User: The target is the bacterial toxin HigB-2.

Target sequence: MITVAETAEYFRRARKLMSEEECAGLIAYLAAHPMAGDLIEGTGGLRKLRWARDGRGKSGGVRVIYFFYNEGLPLYLLTLYGKNQRENLSAAERNALAGLVNLLIRSAQK

Starting minibinder sequence: NAFTVEELEEIMKEVYPKFKEEKGADVKGLSPLEEAAAFAQFAAEYYKREGDEELSAFFSMLAGLLEAAGGGEPFLRVMREWLN

The predicted pose of the binder on its target:
Amino acid sequence: MITVAETAEYFRRARKLMSEEECAGLIAYLAAHPMAGDLIEGTGGLRKLRWARDGRGKSGGVRVIYFFYNEGLPLYLLTLYGKNQRENLSAAERNALAGLVNLLIRSAQK
Amino acid sequence: NAFTVEELEEIMKEVYPKFKEEKGADVKGLSPLEEAAAFAQFAAEYYKREGDEELSAFFSMLAGLLEAAGGGEPFLRVMREWLN
């Protein structure tokens, strides 16, 4: 069973973009399919998932940035944004998230 | 390029004394997770004022992870090892 953890940033953004039911559906989907998102090159394992919502068309979807290492750590929902808000993370955001990934991997090692 | 674990340890060891000096009384009595989150928030503001966008973003996101229900323990474990 995969535990899912939401960061404060993810929580705030998700509540602006999705209903509670939609948020729960996304969590359930990733818990069942933790590798569904595309790997983001050069980050040590961050993934980007395109999540389309019913009744909103393709332009109404969200981009979910998350990290899944293995079942020894929670799956971390790190941030998200609307498709029409932006295409990609900034260099600073990407480097910061990659640093968090390094720290998470360190926590899993003895 | 992402921060290495060694760089993160050095950075936290440099900033942590500043946090204790400025906020030590304010965080007395907090749980280890709460204190770690307060430290990360302090560091995010510190590096924001220093103009270091990457470190500010890193610590802001770390604070969010430490505040996340069920998610902060792996980070706390490493931070306690480094900062005693």

All structures and binding outcomes here are computed predictions, not measurements.

Can the binder's L65S variant out-bind the starting design?

Expert: No, it is predicted to fall far short. Leu65, on the binder's third helix, rests against the target's Thr7, Tyr76 and Leu100, and with serine no reliable complex emerges. A small polar side chain probably leaves this largely hydrophobic patch uncovered. The starting design remains the incumbent.

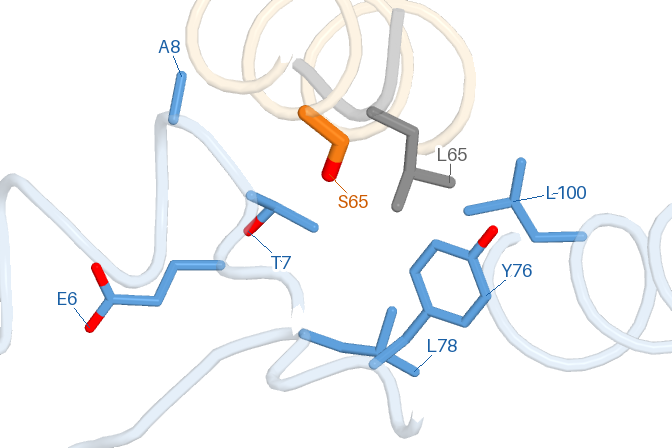
L65S is overlaid on the earlier pose, with the old side chain gray, the new one orange and target residues, including Thr7, Tyr76 and Leu100, blue. Each close-up shows one of several predicted models, with close polar atoms joined by dashes; the discussion ignores those that don't recur across predictions.

User: Any binding penalty from M61R?

Expert: Yes, a large predicted penalty, so Met61 stays. This third-helix methionine lies against the target's Ala96, Leu97 and Leu100, whereas the arginine variant has no dependable bound position. Burying a charge among those nonpolar side chains is the likely cost.

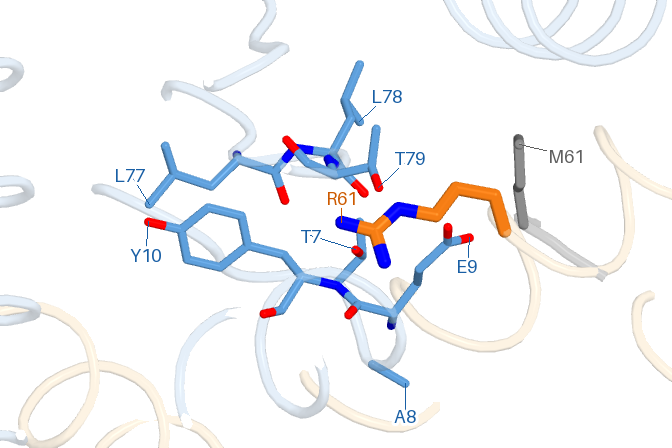
M61R is overlaid on the earlier pose near target residues Thr7, Glu9 and Leu78.

User: Can you tell me whether F3P damages the interface?

Expert: No, it is expected to benefit binding. In the binder's N-terminal loop, Phe3 makes a backbone hydrogen bond to the target's Asn102. Proline keeps that bond and also touches the target's Gly99, while the binder's Phe75 gains contact with target Leu100. Proline's restricted backbone may steady the loop against the target helix. The F3P variant becomes the incumbent.

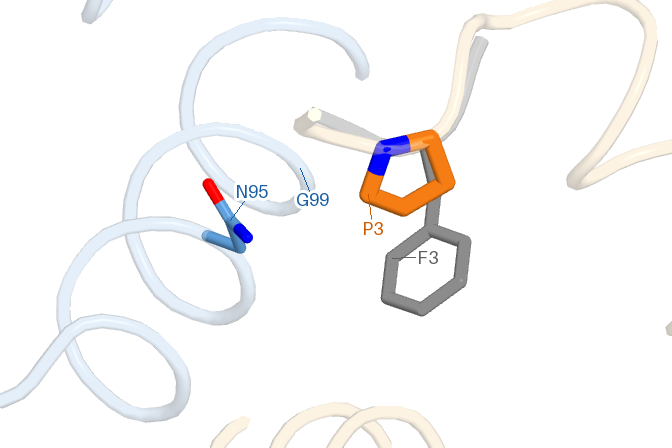
F3P is shown with target residues Asn95 and Gly99.

User: I'm thinking about L62I for the next step. Worth it?

Expert: Probably not; binding is predicted to fall sharply. Leu62, in the third helix, meets the target's Leu100, and the isoleucine variant cannot be placed with confidence. Both side chains are hydrophobic and equal in size, so shape may be the issue: isoleucine branches closer to the backbone. Leu62 is kept.

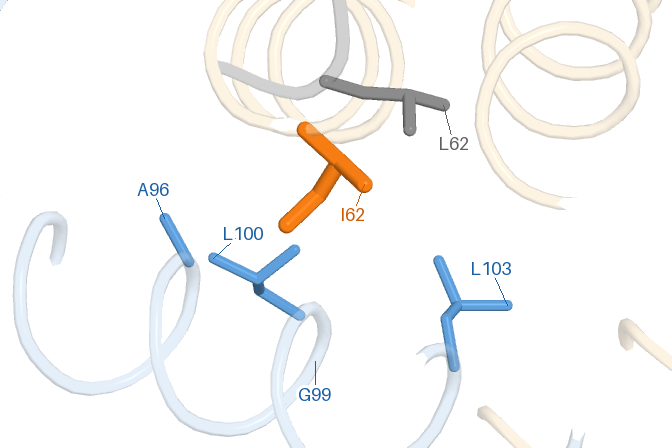
L62I is shown with target residues Ala96, Gly99, Leu100 and Leu103.

User: Evaluate the effect of F75I on affinity for the target.

Expert: Predicted affinity decreases greatly. From the binder's fourth helix, Phe75 spans the target's Tyr76, Leu100, Leu103 and Leu104. Isoleucine yields no trustworthy arrangement, so there are no new contacts to explain why another hydrophobic residue fares so poorly. The incumbent stands.

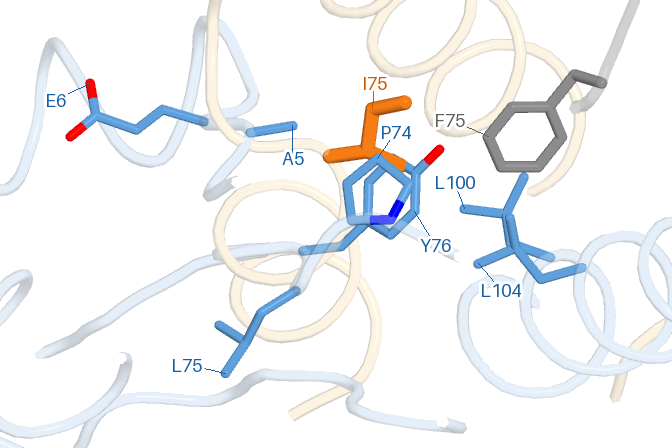
F75I is overlaid on the earlier pose near target residues Tyr76, Leu100 and Leu104.

User: Is the A57Y variant expected to keep, gain or lose binding?

Expert: It is expected to gain a great deal. Ala57, in the third helix, only grazes the target's Ala96. Tyrosine reaches across the target's Glu9, Glu93, Ala96 and Leu97, and hydrogen-bonds to Glu9. The binder's Met61 also shifts, leaving target Ala96 and picking up Thr7, Glu9 and Leu78. The ring plausibly fills vacant space, with a hydroxyl that suits the acidic edge of the site. A57Y joins F3P in the incumbent.

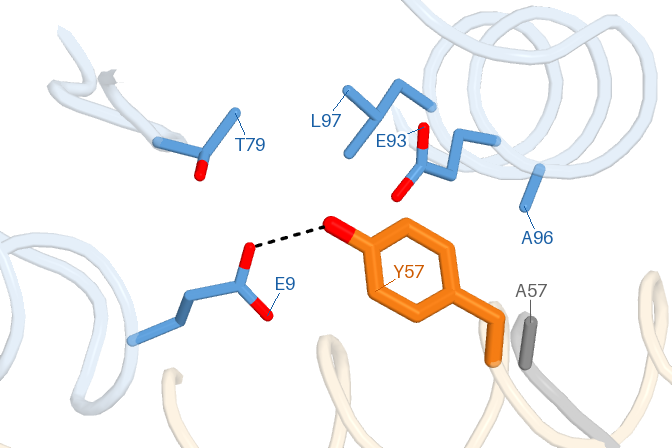
A57Y is shown with target residues Glu9, Glu93, Ala96 and Leu97.

User: Can the V78R variant out-bind the incumbent?

Expert: No, it falls short in the prediction. Val78, in the fourth helix, sits against the target's Arg106 and Ser107. Arginine still touches Arg106 and hydrogen-bonds to its backbone, but loses Ser107. The salt bridge to Arg106 also passes from the binder's Glu81 to its Glu6. Placing one positive charge beside another may outweigh the added hydrogen bond. Val78 stays.

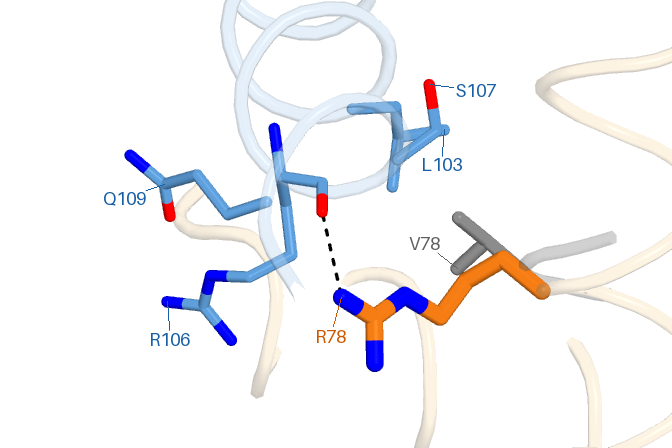
V78R is shown with target residues Leu103, Arg106 and Ser107.

User: Does F58L carry a binding penalty?

Expert: None is predicted, and no bonus either. Phe58, in the third helix, covers the target's Ala96, Gly99, Leu100 and Leu103. Leucine retains only Ala96 and Leu100, and the binder's Pro3 also loses touch with Gly99. The retained hydrophobic contacts appear to suffice, but without a gain the incumbent keeps Phe58.

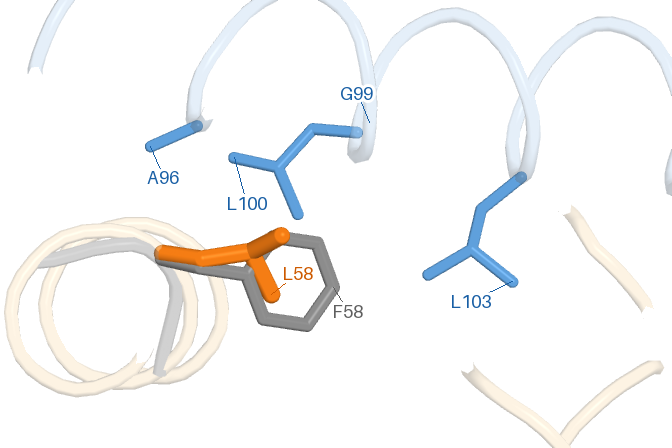
F58L is shown with target residues Ala96, Gly99, Leu100 and Leu103.

User: Would R77M damage the interface?

Expert: No, binding is expected to hold. Arg77, in the fourth helix, hydrogen-bonds to the backbone of the target's Ser107. Methionine instead leans against target Ser107 and Lys110, apparently an even trade of a polar bond for surface contact. Arg77 is retained.

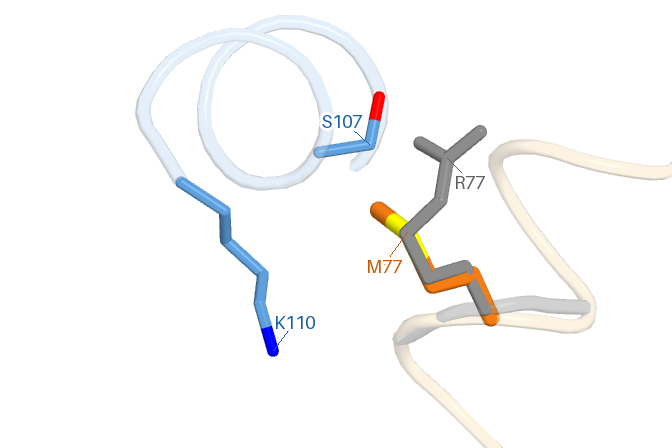
R77M is shown with target residues Ser107 and Lys110.

User: How about F75V at this step? Is it worth making?

Expert: Probably, yes. A gain in binding is predicted. Valine keeps the phenylalanine's contacts with the target's Leu103 and Leu104 while giving up Tyr76 and Leu100. The binder's Gly64 regains a backbone-to-backbone hydrogen bond with target Ala8, also seen in the starting design. Binder Leu65 trades target Thr7 for Leu104, and binder Leu8 leaves target Gly99.

A smaller side chain may let the neighboring helix settle more favorably. The contacts do not explain why the similar isoleucine fares so differently, though, and that step precedes A57Y, so the backgrounds differ. F75V is carried forward.

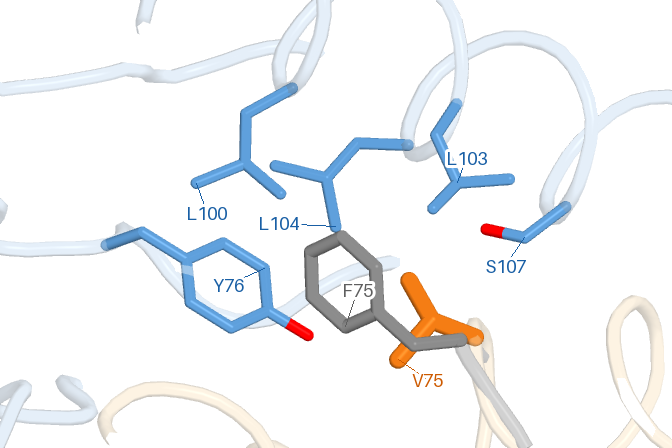
F75V is shown with target residues Tyr76, Leu100, Leu103 and Leu104.

User: Assess how E54T affects affinity.

Expert: There is no discernible effect on computed affinity. Glu54, early in the third helix, touches the target's Ala92, Asn95 and Ala96 and hydrogen-bonds to Asn95. Threonine stays against Asn95 and Ala96 without that bond, suggesting that it contributes little. The incumbent is unchanged.

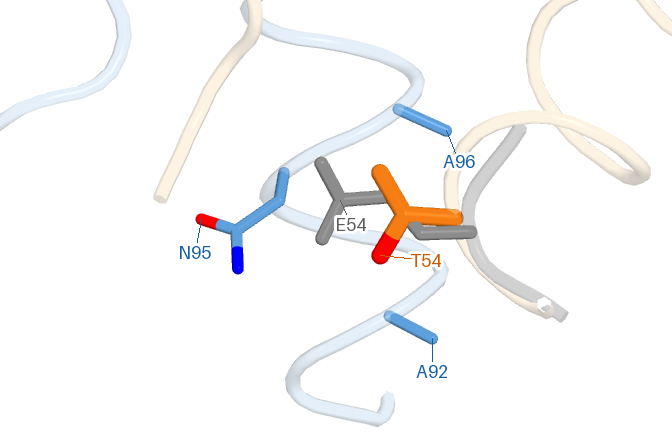
E54T is shown with target residues Ala92, Asn95 and Ala96.

User: Should I expect R77Q to keep, gain or lose binding?

Expert: It is predicted to keep it. Glutamine drops the arginine's hydrogen bond to the backbone of target Ser107 and makes no lasting contact of its own. Together with the methionine result, this suggests that binder position 77 matters little to the interface. Arg77 stays.

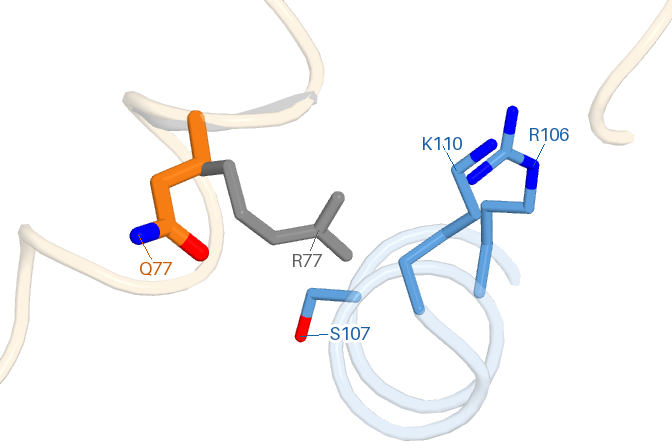
R77Q is shown with target residues Arg106, Ser107 and Lys110.

User: Can E54S bind better than the incumbent?

Expert: No, the prediction is a tie. Serine gives up the glutamate's hydrogen bond to target Asn95, stays against Ala92, and bonds to the backbone of Ala92 and Ala96. The binder's Asn1 adds a backbone hydrogen bond to Asn95. Different polar arrangements seem to serve equally well here, and Glu54 remains.

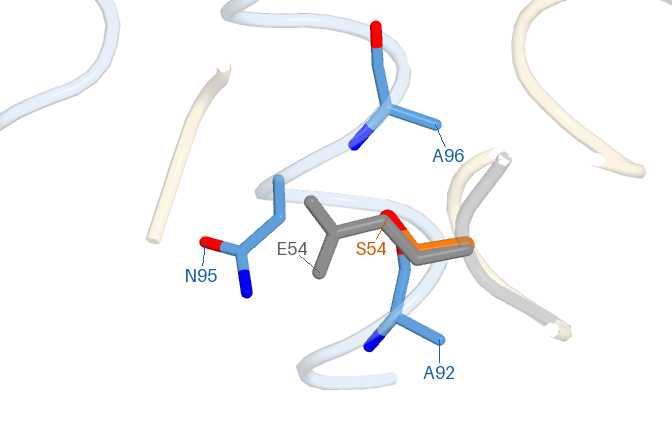
E54S is shown with target residues Ala92, Asn95 and Ala96.

User: Is there a binding penalty from Y57I?

Expert: Yes, a heavy one is predicted. Tyr57 hydrogen-bonds to the target's Glu9 and covers Glu93, Ala96 and Leu97. With isoleucine, the binder is modelled in a different pose, where residue 57 meets target Tyr81 and Glu87. Like alanine, isoleucine lacks the tyrosine's reach and hydroxyl, so hydrophobicity alone seems insufficient. Tyr57 is kept.

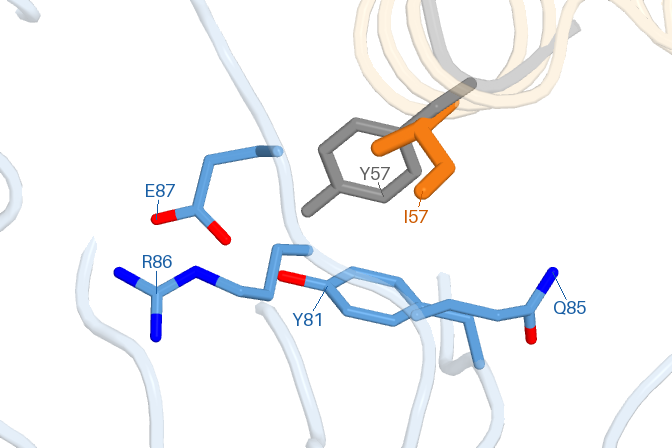
Y57I is shown with the old binder overlaid on the new pose, near target residues Tyr81 and Glu87.

User: Can you tell me whether the M61Q replacement harms the interface?

Expert: Yes, binding is expected to suffer badly. Met61 now nestles among the target's Thr7, Glu9, Leu78 and Leu97, and glutamine gives no convincing complex. Glutamine is about as long as methionine, so this result and the arginine one both point to a need for a nonpolar side chain. The incumbent stands.

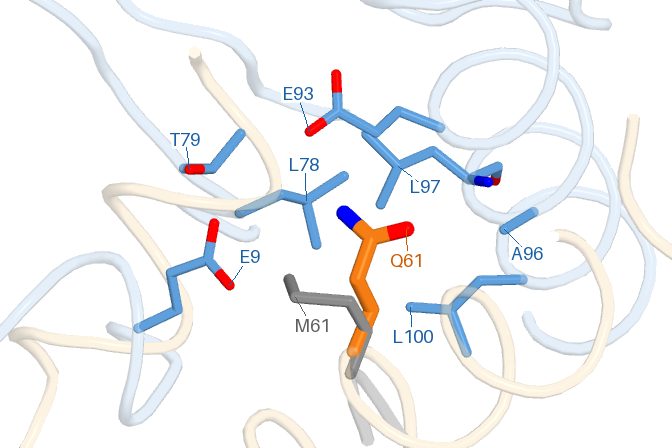
M61Q is overlaid on the earlier pose near target residues Glu9, Leu78 and Leu97.

User: I'm considering L65Y. Worth it?

Expert: Probably not; predicted binding drops steeply. In the incumbent, Leu65 fits against the target's Tyr76, Leu100 and Leu104, while the tyrosine variant's placement is uncertain. The ring may be too bulky, or its hydroxyl may be unwelcome here, as serine's may be. Leu65 stays.

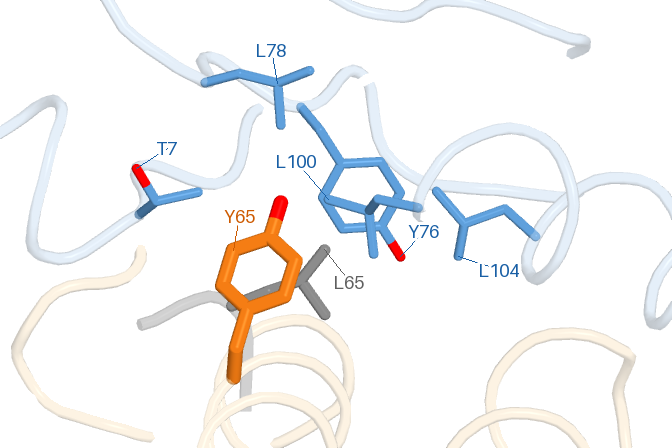
L65Y is shown with target residues Tyr76, Leu100 and Leu104.

User: Evaluate what L65V does to affinity.

Expert: Modelled affinity is about the same. Valine keeps the leucine's contacts with target Tyr76 and Leu100 but not Leu104. The binder's Leu62 also loses Leu100, and its Gly64 loses the backbone bond to target Ala8. Set beside serine and tyrosine, this suggests that a moderately sized aliphatic residue matters more than those particular contacts. The replacement is not carried forward.

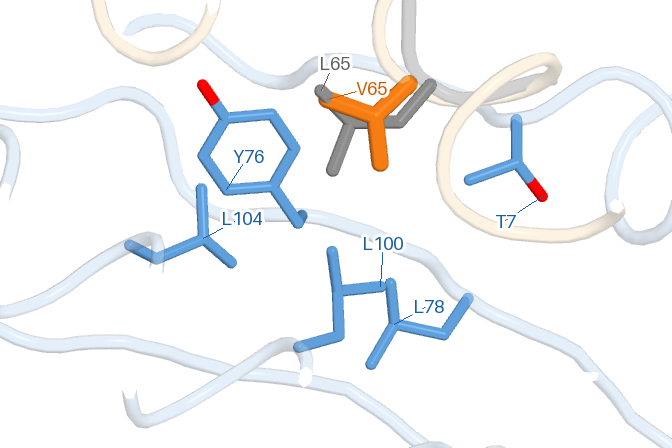
L65V is shown with target residues Tyr76, Leu100 and Leu104.

User: Is the V5I variant likely to keep, gain or lose binding?

Expert: It is expected to keep it. Val5, in the binder's first helix, touches the target's Asn102 and Arg106. Isoleucine preserves both and extends to Leu103, but the extra methylene apparently adds little. Val5 remains.

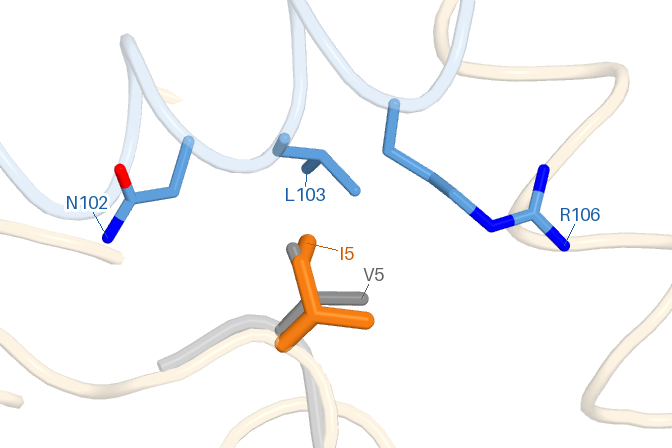
V5I is shown with target residues Asn102, Leu103 and Arg106.

User: Which design comes out best overall?

Expert: The one carrying F3P, A57Y and F75V. It is predicted to bind far better than the start, with a confidently modelled interface.

Its sequence: NAPTVEELEEIMKEVYPKFKEEKGADVKGLSPLEEAAAFAQFAAEYYKREGDEELSYFFSMLAGLLEAAGGGEPVLRVMREWLN

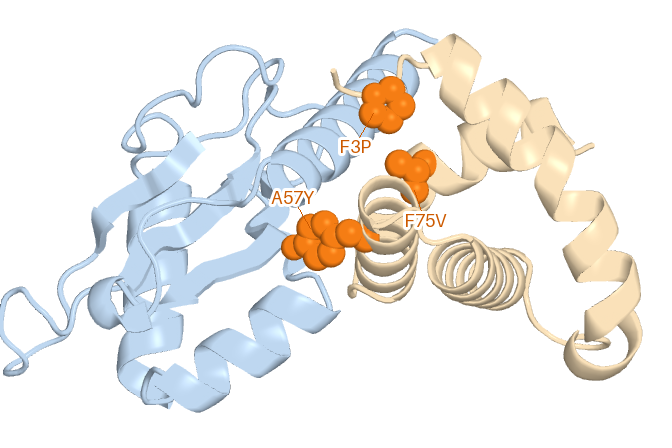
The whole final complex is shown with the target pale blue, the binder pale orange and the side chains from F3P, A57Y and F75V as orange spheres.

User: What does this target want from a binder?

Expert: The predictions favor a closely fitted hydrophobic face, built from the binder's third and fourth helices, over the target's helical Ala96, Leu97, Leu100, Leu103 and Leu104 and its strand residues Tyr76 and Leu78. On the binder, that means methionine at 61, leucine at 62, leucine or valine at 65, and phenylalanine or leucine at 58. Tyrosine is strongly favored at 57, where it combines broad contact with a hydrogen bond to target Glu9. With that tyrosine present, valine is preferred to phenylalanine at 75.

Around this core, the predictions favor proline at binder position 3 and valine over arginine at 78, beside the target's Arg106. Binder positions 5, 54 and 77 tolerate the replacements tried, and new contacts there bring no predicted gain.

They disfavor polar or charged side chains at 61, serine or tyrosine at 65, and isoleucine at 57, 62 or 75 in the backgrounds tried. Within this core, even exchanging one hydrophobic residue for another can carry a large predicted cost.